An antibody Fv against an MnmC-like methyltransferase domain

Our starting design is an antibody Fv that sits, using both chains, across a mostly helical patch of its target, an MnmC-like methyltransferase domain-containing protein from Oceanithermus. Every structure and binding outcome here comes from computation, and none from experiment.

The target sequence: MEVRPTGDGSLSLRHPVHGEGYHPAAGAVGQAERLYLRGSGAHADARPRIFELGFGLGVNFAVTLRHARRRGAFLDYRAVEAQPVPLEGLEAVLRPLDPELFARIAPHWGGSFAVATREFRLRLEVLRVQDWSPAGERIRYVYFDPFSPRADPEVWTPPVYRKMFDLLEPGGTLVTYSVAGRVRRGLADVGFGVERIPGWGGKRHWLRARRPA

The starting design: VH: DVQLQESGPSLVKPSQTLSLTCSVTGDSVTRHYWSWIRKFPGNRLEYMGYVFNSGSKFYNPSLKSRISITRDTSKNQYYLDLNSVTTEDTATYYCANLYRYYWGQGTLVTVSA VL: DIVLTQSPATLSVTPGNSVSLSCRASQSIVILLHWYQQKSHESPRLLIKYASERLSGIPSRFRGRGRGTRFRLSINSVETEDFGMYFCQQIYGPTITFGGGTKLEIK

Predicted complex (target, then binder):
Amino acid sequence: MEVRPTGDGSLSLRHPVHGEGYHPAAGAVGQAERLYLRGSGAHADARPRIFELGFGLGVNFAVTLRHARRRGAFLDYRAVEAQPVPLEGLEAVLRPLDPELFARIAPHWGGSFAVATREFRLRLEVLRVQDWSPAGERIRYVYFDPFSPRADPEVWTPPVYRKMFDLLEPGGTLVTYSVAGRVRRGLADVGFGVERIPGWGGKRHWLRARRPA
Amino acid sequence: DVQLQESGPSLVKPSQTLSLTCSVTGDSVTRHYWSWIRKFPGNRLEYMGYVFNSGSKFYNPSLKSRISITRDTSKNQYYLDLNSVTTEDTATYYCANLYRYYWGQGTLVTVSA
Amino acid sequence: DIVLTQSPATLSVTPGNSVSLSCRASQSIVILLHWYQQKSHESPRLLIKYASERLSGIPSRFRGRGRGTRFRLSINSVETEDFGMYFCQQIYGPTITFGGGTKLEIK
Repeated sequence: MEVRPTGDGSLSLRHPVHGEGYHPAAGAVGQAERLYLRGSGAHADARPRIFELGFGLGVNFAVTLRHARRRGAFLDYRAVEAQPVPLEGLEAVLRPLDPELFARIAPHWGGSFAVATREFRLRLEVLRVQDWSPAGERIRYVYFDPFSPRADPEVWTPPVYRKMFDLLEPGGTLVTYSVAGRVRRGLADVGFGVERIPGWGGKRHWLRARRPA
Repeated sequence: DVQLQESGPSLVKPSQTLSLTCSVTGDSVTRHYWSWIRKFPGNRLEYMGYVFNSGSKFYNPSLKSRISITRDTSKNQYYLDLNSVTTEDTATYYCANLYRYYWGQGTLVTVSA
Repeated sequence: DIVLTQSPATLSVTPGNSVSLSCRASQSIVILLHWYQQKSHESPRLLIKYASERLSGIPSRFRGRGRGTRFRLSINSVETEDFGMYFCQQIYGPTITFGGGTKLEIK
């Protein structure tokens, strides 16, 4: 798992297992703020309890934490990542966004870890979501941000959607970048009320799924 | 193969603005972050700051009122402007991409009356 | 700012002998320290990242170790191409800083 330059100078932070590149930090920040933070409603919560599938470069966490910090909210954040990027990837993307956060995460990176401060608690588990089980805690928001259905088809399946449904407390919300009909139907079939929400950055729509109260 | 090349004056008078250009080949200044570092006589290195791919910037607090780092994406260049220089600003100036660990060859700038 | 203190300032060594260079941080930086080599009339070259990880192509005679406030760069069986300046760099704080350097020279 090494960061390598490419000949065309495009996203040099490719995931070694899937071959899919990570999006540029500027686009990732906009998506994190508009889709994940605001689209879920976590921006208005005094103590958001969030689960992220696909921690990636940590941009969704960093954006969510920055907003929580400004309003004095405590962020309780859990994530699952099957294939952590090399630490150089975090240095390239996360450090410019939040150097103190980067310094706190970097010593633990590559394996499962937990860090806590007065402002947040972060627990990252390195394993496939199919093999992951919650420890009975309730989550209010799910950021569903794995690689695309083409790159990781086993994640975009009814068993995983059912796990996210069961993880969420009644009234909880899942947000995701995919608008594929199969994803929408799969989420609805496990019991979500699914809606499209306005997209950003040239994308017309995203999906938001609510667990009934 | 990424290459960075500094260019600009080798002599600047006190109170003037030191202006340097970094020309980048093999990568785009719209990606990652792009830095300026200087080495004083006596081998002390000082990190000066960077410009990031969204246009956001960081400046060393010791320089923040005097430093500006900008870029021109059409020329694939980024720039250092250091205002109100004194003889203490005499140094070899490097452009660098510290994420990829590439450095330019450096350019000596002497500040002298 | 985090101050990095390198010692000794100069090391004189006969090729074939081994050396150890020291870098001490004014506060814990955990493992967020890099080692650079700079030969005369060249730009700095990264050797070791994150305290102990050699970059691809760096000879195995270079070895980094340390955590917290104390870091060392070892060079086993110094070769003539190894002479030059060595700098440590921290990326823990918001402002990147460098050590004052150690000059490795032929005895």

Binder residues carry H: for the heavy chain or L: for the light, and target residues have no prefix. Numbering is sequential along each chain.

On the heavy side, H:Y33, H:Y50 and H:F52 gather around P96, while H:Y99 lies against L13, E88 and A92. On the light side, L:K49 forms a salt bridge with E88, L:Y50 hydrogen bonds to E91, and L:I91 rests on E91 and F102. L:G93 makes a backbone hydrogen bond with R95, and L:V30 and L:L32 cover a nonpolar patch of F102, A103, A106 and P107. We compare each candidate with the best design so far, the reference.

We begin with H:R31->S, L:I91->R and L:P94->N. All told, this variant is predicted to bind far more strongly. In CDR-L3, the new arginine gives up F102 but forms a salt bridge with E91, whose charge isoleucine could not balance. The other swaps shed only glancing contacts, with S10 and P99. The binder shifts, and two hydrogen bonds appear, from H:Y33 to the A92 backbone and from H:Y99 to R95. The salt bridge is a plausible contributor, but we cannot divide the credit. All three swaps enter the reference.

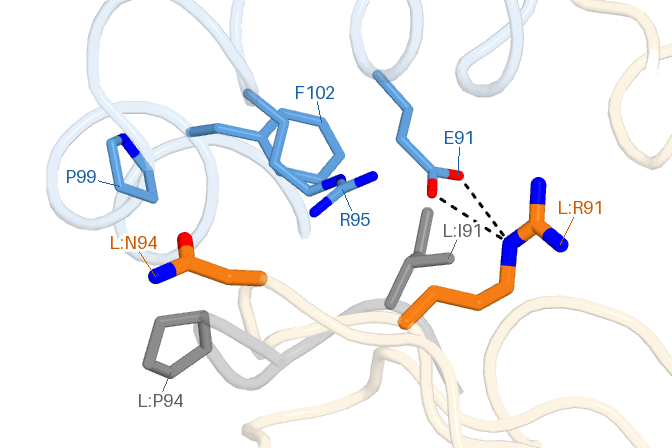
L:I91->R and L:P94->N, with old side chains gray, new ones orange, and target residues E91, R95, P99 and F102 blue. The close-ups each come from a single predicted structure, whose polar contacts are dashed; the text goes by what most predictions agree on, which may be fewer bonds.

Next come L:I29->V, L:G93->S and L:I96->D, and the prediction is a much looser binder than the reference. Of the old residues, only L:G93 has a steady contact, its backbone bond with R95. Serine may suit that backbone less well than flexible glycine, but this candidate cannot be placed reliably on the target, so that is a guess.

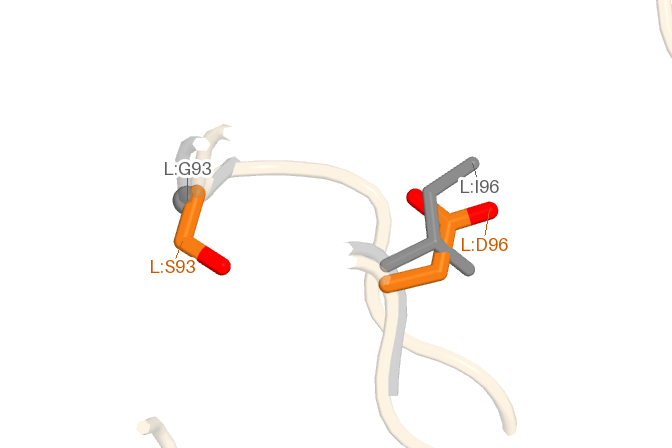
L:G93->S and L:I96->D, overlaid on the reference pose.

The L:Y92->L form is predicted to grip the target more tightly. The tyrosine in CDR-L3 rests on A103, whereas the smaller leucine only grazes R95, P99 and A103. Nearby, L:I31 loses A106 and L:L32 loses A103. These contacts do not explain the gain. The swap is carried forward into the reference.

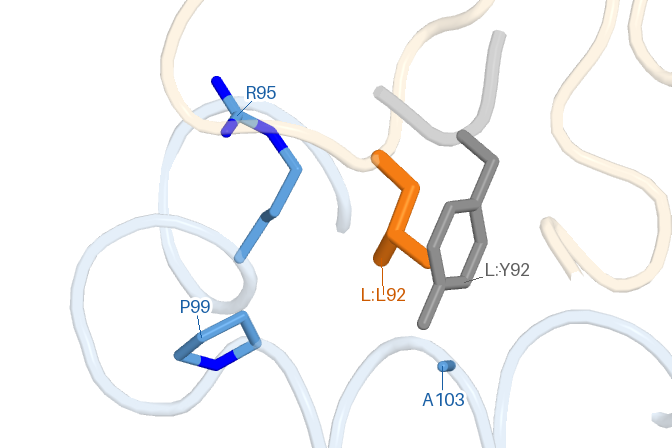
L:Y92->L beside R95, P99 and A103.

With L:V30->S, predicted binding worsens. This CDR-L1 valine touches both A103 and P107, while serine keeps only P107. The binder shifts, and H:Y33 trades A92, hydrogen bond included, for P96. A small polar side chain probably covers this nonpolar spot less well, and we keep valine.

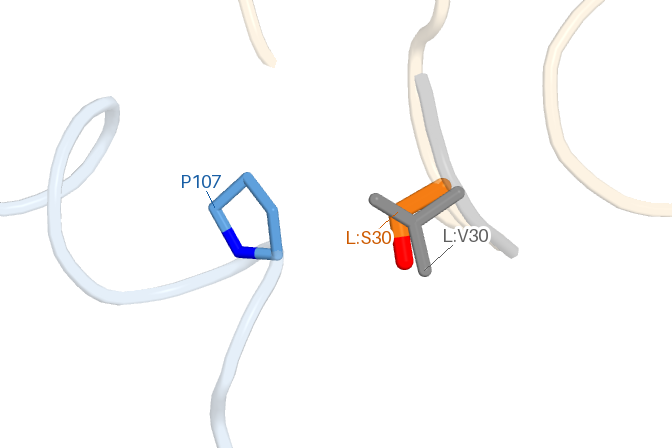
L:V30->S beside P107.

Our next candidate, H:Y99->L, binds far more weakly in the model. The CDR-H3 tyrosine lies on E91 and A92 and hydrogen bonds to R95. Leucine retains only A92, and as the pose moves, H:Y33 loses its own hold on that alanine. The position seems to need the ring's reach and a polar tip.

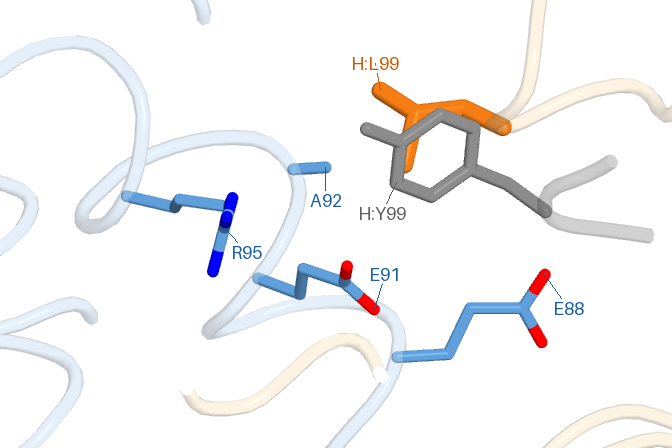
H:Y99->L with E88, E91, A92 and R95.

For H:K57->T, L:G93->S and L:I96->D, the expected result is much looser binding. H:K57, in CDR-H2, has no lasting contact to lose, and there is no trustworthy new pose to inspect. We have now seen this light-chain pair in two poor candidates, which casts suspicion on it without separating its members.

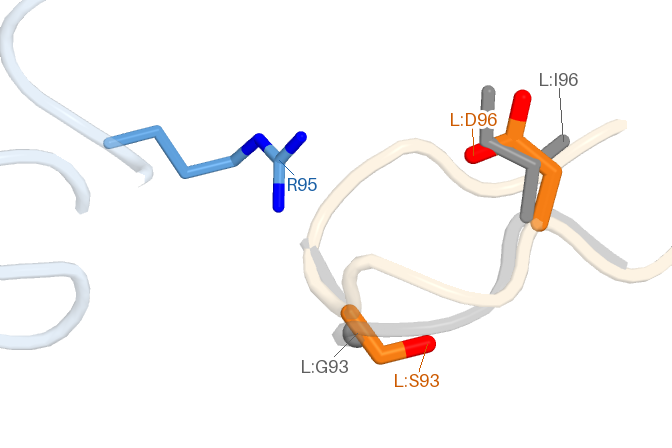
L:G93->S and L:I96->D near R95, overlaid on the reference pose.

The H:S54->T form has a far weaker predicted grip. Serine at this CDR-H2 position makes no stable contact, while threonine brushes D8 and G9 in a shifted pose. Such faint contacts leave it unclear why one added methyl group costs so much.

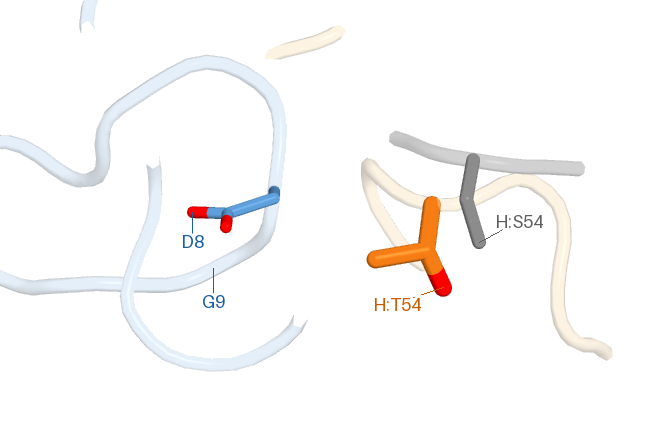
H:S54->T near D8 and G9.

With L:V30->L, modelled binding worsens sharply. Leucine meets A103 and P107 just as valine does, but the framework residue L:R67 loses P107. The longer side chain may crowd it away. Taken with the serine result, this suggests that size and shape matter here as well as nonpolar character.

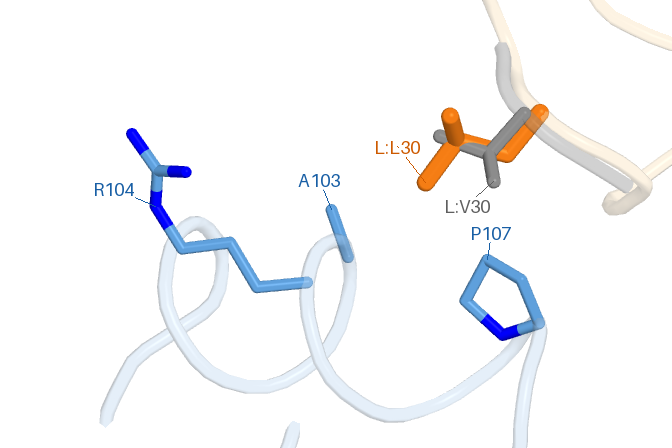
L:V30->L with A103, R104 and P107.

Now combine H:H32->G, L:V30->S and L:I96->D. Altogether, this variant is predicted to bind far more weakly. Heavy position 32 has no steady contact either way, and serine again gives up A103. The aspartate does gain a salt bridge with R95, but in a different pose. A new charge pair is no guarantee of a better interface.

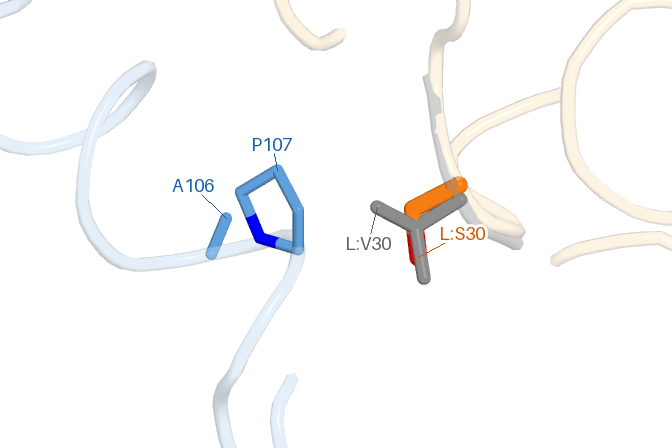
L:V30->S beside A106 and P107.

With H:H32->G, H:Y99->L and L:I96->D, the computation points to a much looser binder. Again the pose changes, the glycine stays unengaged and the aspartate pairs with R95. Leucine loses the tyrosine's contacts with E91 and R95. That swap is costly alone, so it could be enough to account for this result.

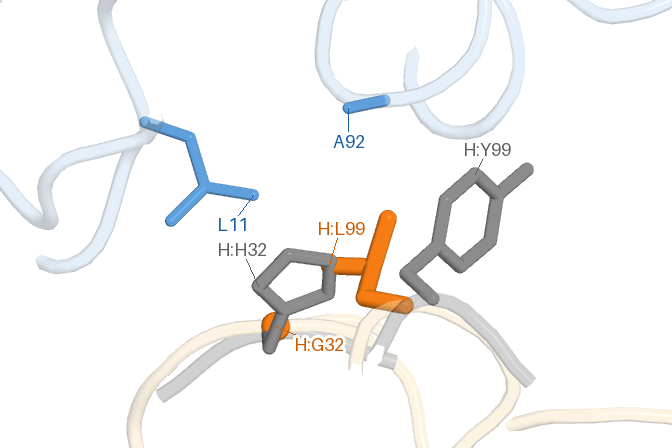
H:Y99->L and H:H32->G with target residues L11 and A92.

The L:L32->W form is expected to hold the target far less tightly. In CDR-L1, leucine touches just F102. Tryptophan adds L87, E91 and A106, with a hydrogen bond to the A106 backbone. But the binder shifts, H:Y33 loses its bond to A92, and H:Y99 loses E91 and R95. The bulky ring apparently gains its local contacts at the heavy chain's expense.

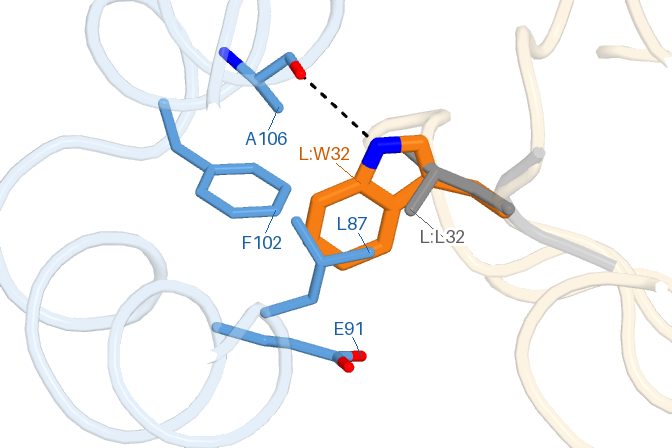
L:L32->W among L87, E91, F102 and A106.

Predicted binding with H:S54->D worsens. Neither side chain steadily engages the target, yet the pose moves and H:Y99 loses its hydrogen bond to R95. Since threonine also shifts the pose, this serine may matter indirectly, perhaps through the shape of its loop.

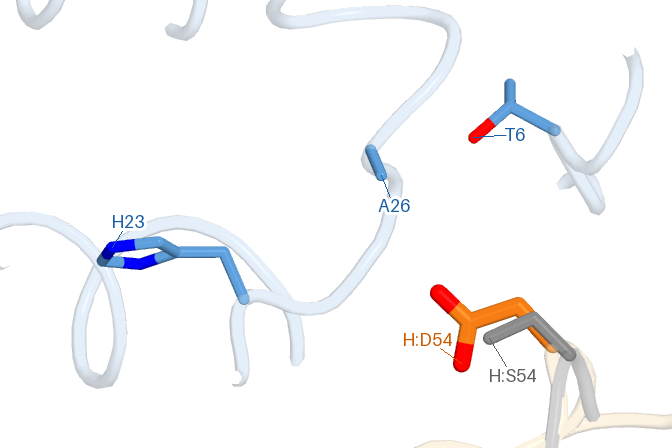
H:S54->D with target residues T6, H23 and A26.

Take H:F58->D, H:Y99->L and L:I96->D together. Overall, the variant is computed to bind far more weakly, and its placement is uncertain. H:F58 and L:I96 have no regular contacts in the reference, so the clearest suspect is the loss of the tyrosine that spans E91, A92 and R95, though the added charges may contribute.

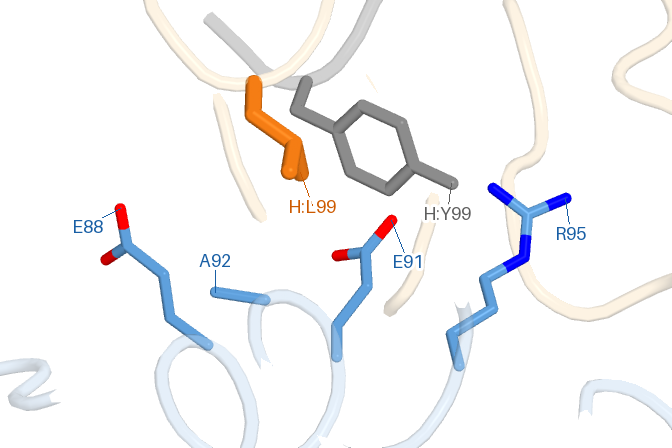
H:Y99->L with E88, E91, A92 and R95.

For L:Y50->I, the prediction is a far looser binder than the reference. This CDR-L2 tyrosine lies against L87 and E88 and hydrogen bonds to E91. Isoleucine has neither the flat ring nor the hydroxyl, a likely reason, although no dependable pose shows what it does instead.

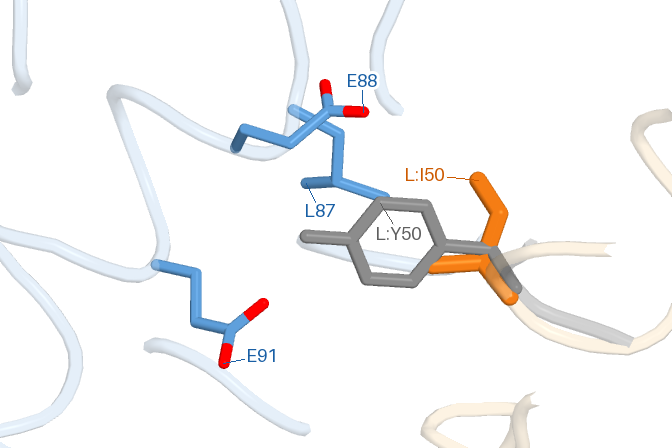
L:Y50->I with L87, E88 and E91, overlaid on the reference pose.

The form carrying H:Y33->L, H:F52->Y and L:R91->H grips far less tightly in the model. In the reference, H:Y33 touches P24 and bonds to A92, H:F52 covers L13 and P24, and L:R91 pairs with E91. Leucine cannot make a side-chain hydrogen bond, tyrosine adds a hydroxyl at a nonpolar contact, and histidine is shorter than arginine and mostly neutral. Any of these could hurt, and we have neither single swaps nor a reliable pose to tell which.

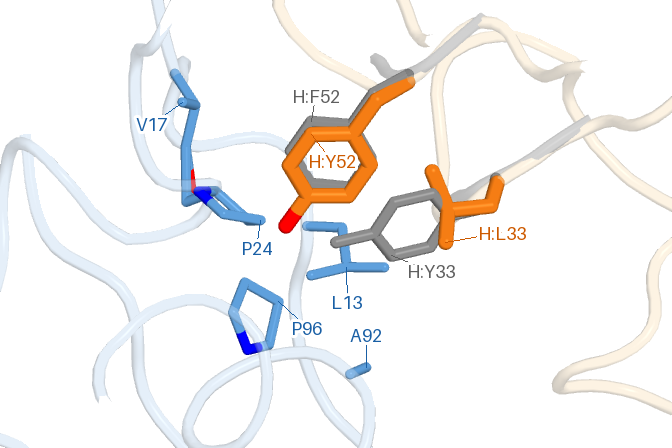
H:F52->Y and H:Y33->L with L13, P24, A92 and P96, overlaid on the reference pose.

The best design overall therefore carries H:R31->S, L:I91->R, L:Y92->L and L:P94->N. It is predicted to bind far better than the start, with moderate confidence in its modelled interface.

Its sequence: VH: DVQLQESGPSLVKPSQTLSLTCSVTGDSVTSHYWSWIRKFPGNRLEYMGYVFNSGSKFYNPSLKSRISITRDTSKNQYYLDLNSVTTEDTATYYCANLYRYYWGQGTLVTVSA VL: DIVLTQSPATLSVTPGNSVSLSCRASQSIVILLHWYQQKSHESPRLLIKYASERLSGIPSRFRGRGRGTRFRLSINSVETEDFGMYFCQQRLGNTITFGGGTKLEIK

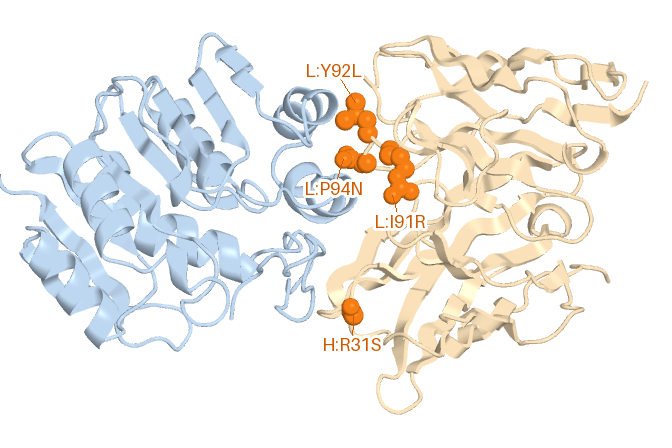
The whole final complex, with the target pale blue, the binder pale orange, and side chains that differ from the start as orange spheres.

So what does this target want? The predictions favor positive charges and tyrosines around its two glutamates: L:R91 and L:Y50 at E91, and L:K49 and H:Y101 at E88. They favor tyrosine at H:Y99, which both packs and bonds to R95. The preferred pose also has H:Y33 bonded to the A92 backbone, H:F52 against L13 and P24, and L:G93 bonded to R95, though none of these is tested alone. On the nonpolar patch from F102 to P107, they favor the modest hydrophobic side chains of L:V30 and L:L32, with leucine over tyrosine at L:L92.

They argue against extra bulk at L:V30 or L:L32, serine in place of L:V30, aliphatic replacements for H:Y99 or L:Y50, and threonine or aspartate in place of H:S54. Every candidate with L:I96->D also fares poorly, though always alongside other swaps. Above all, the predictions favor keeping both chains seated together over adding a contact in one place.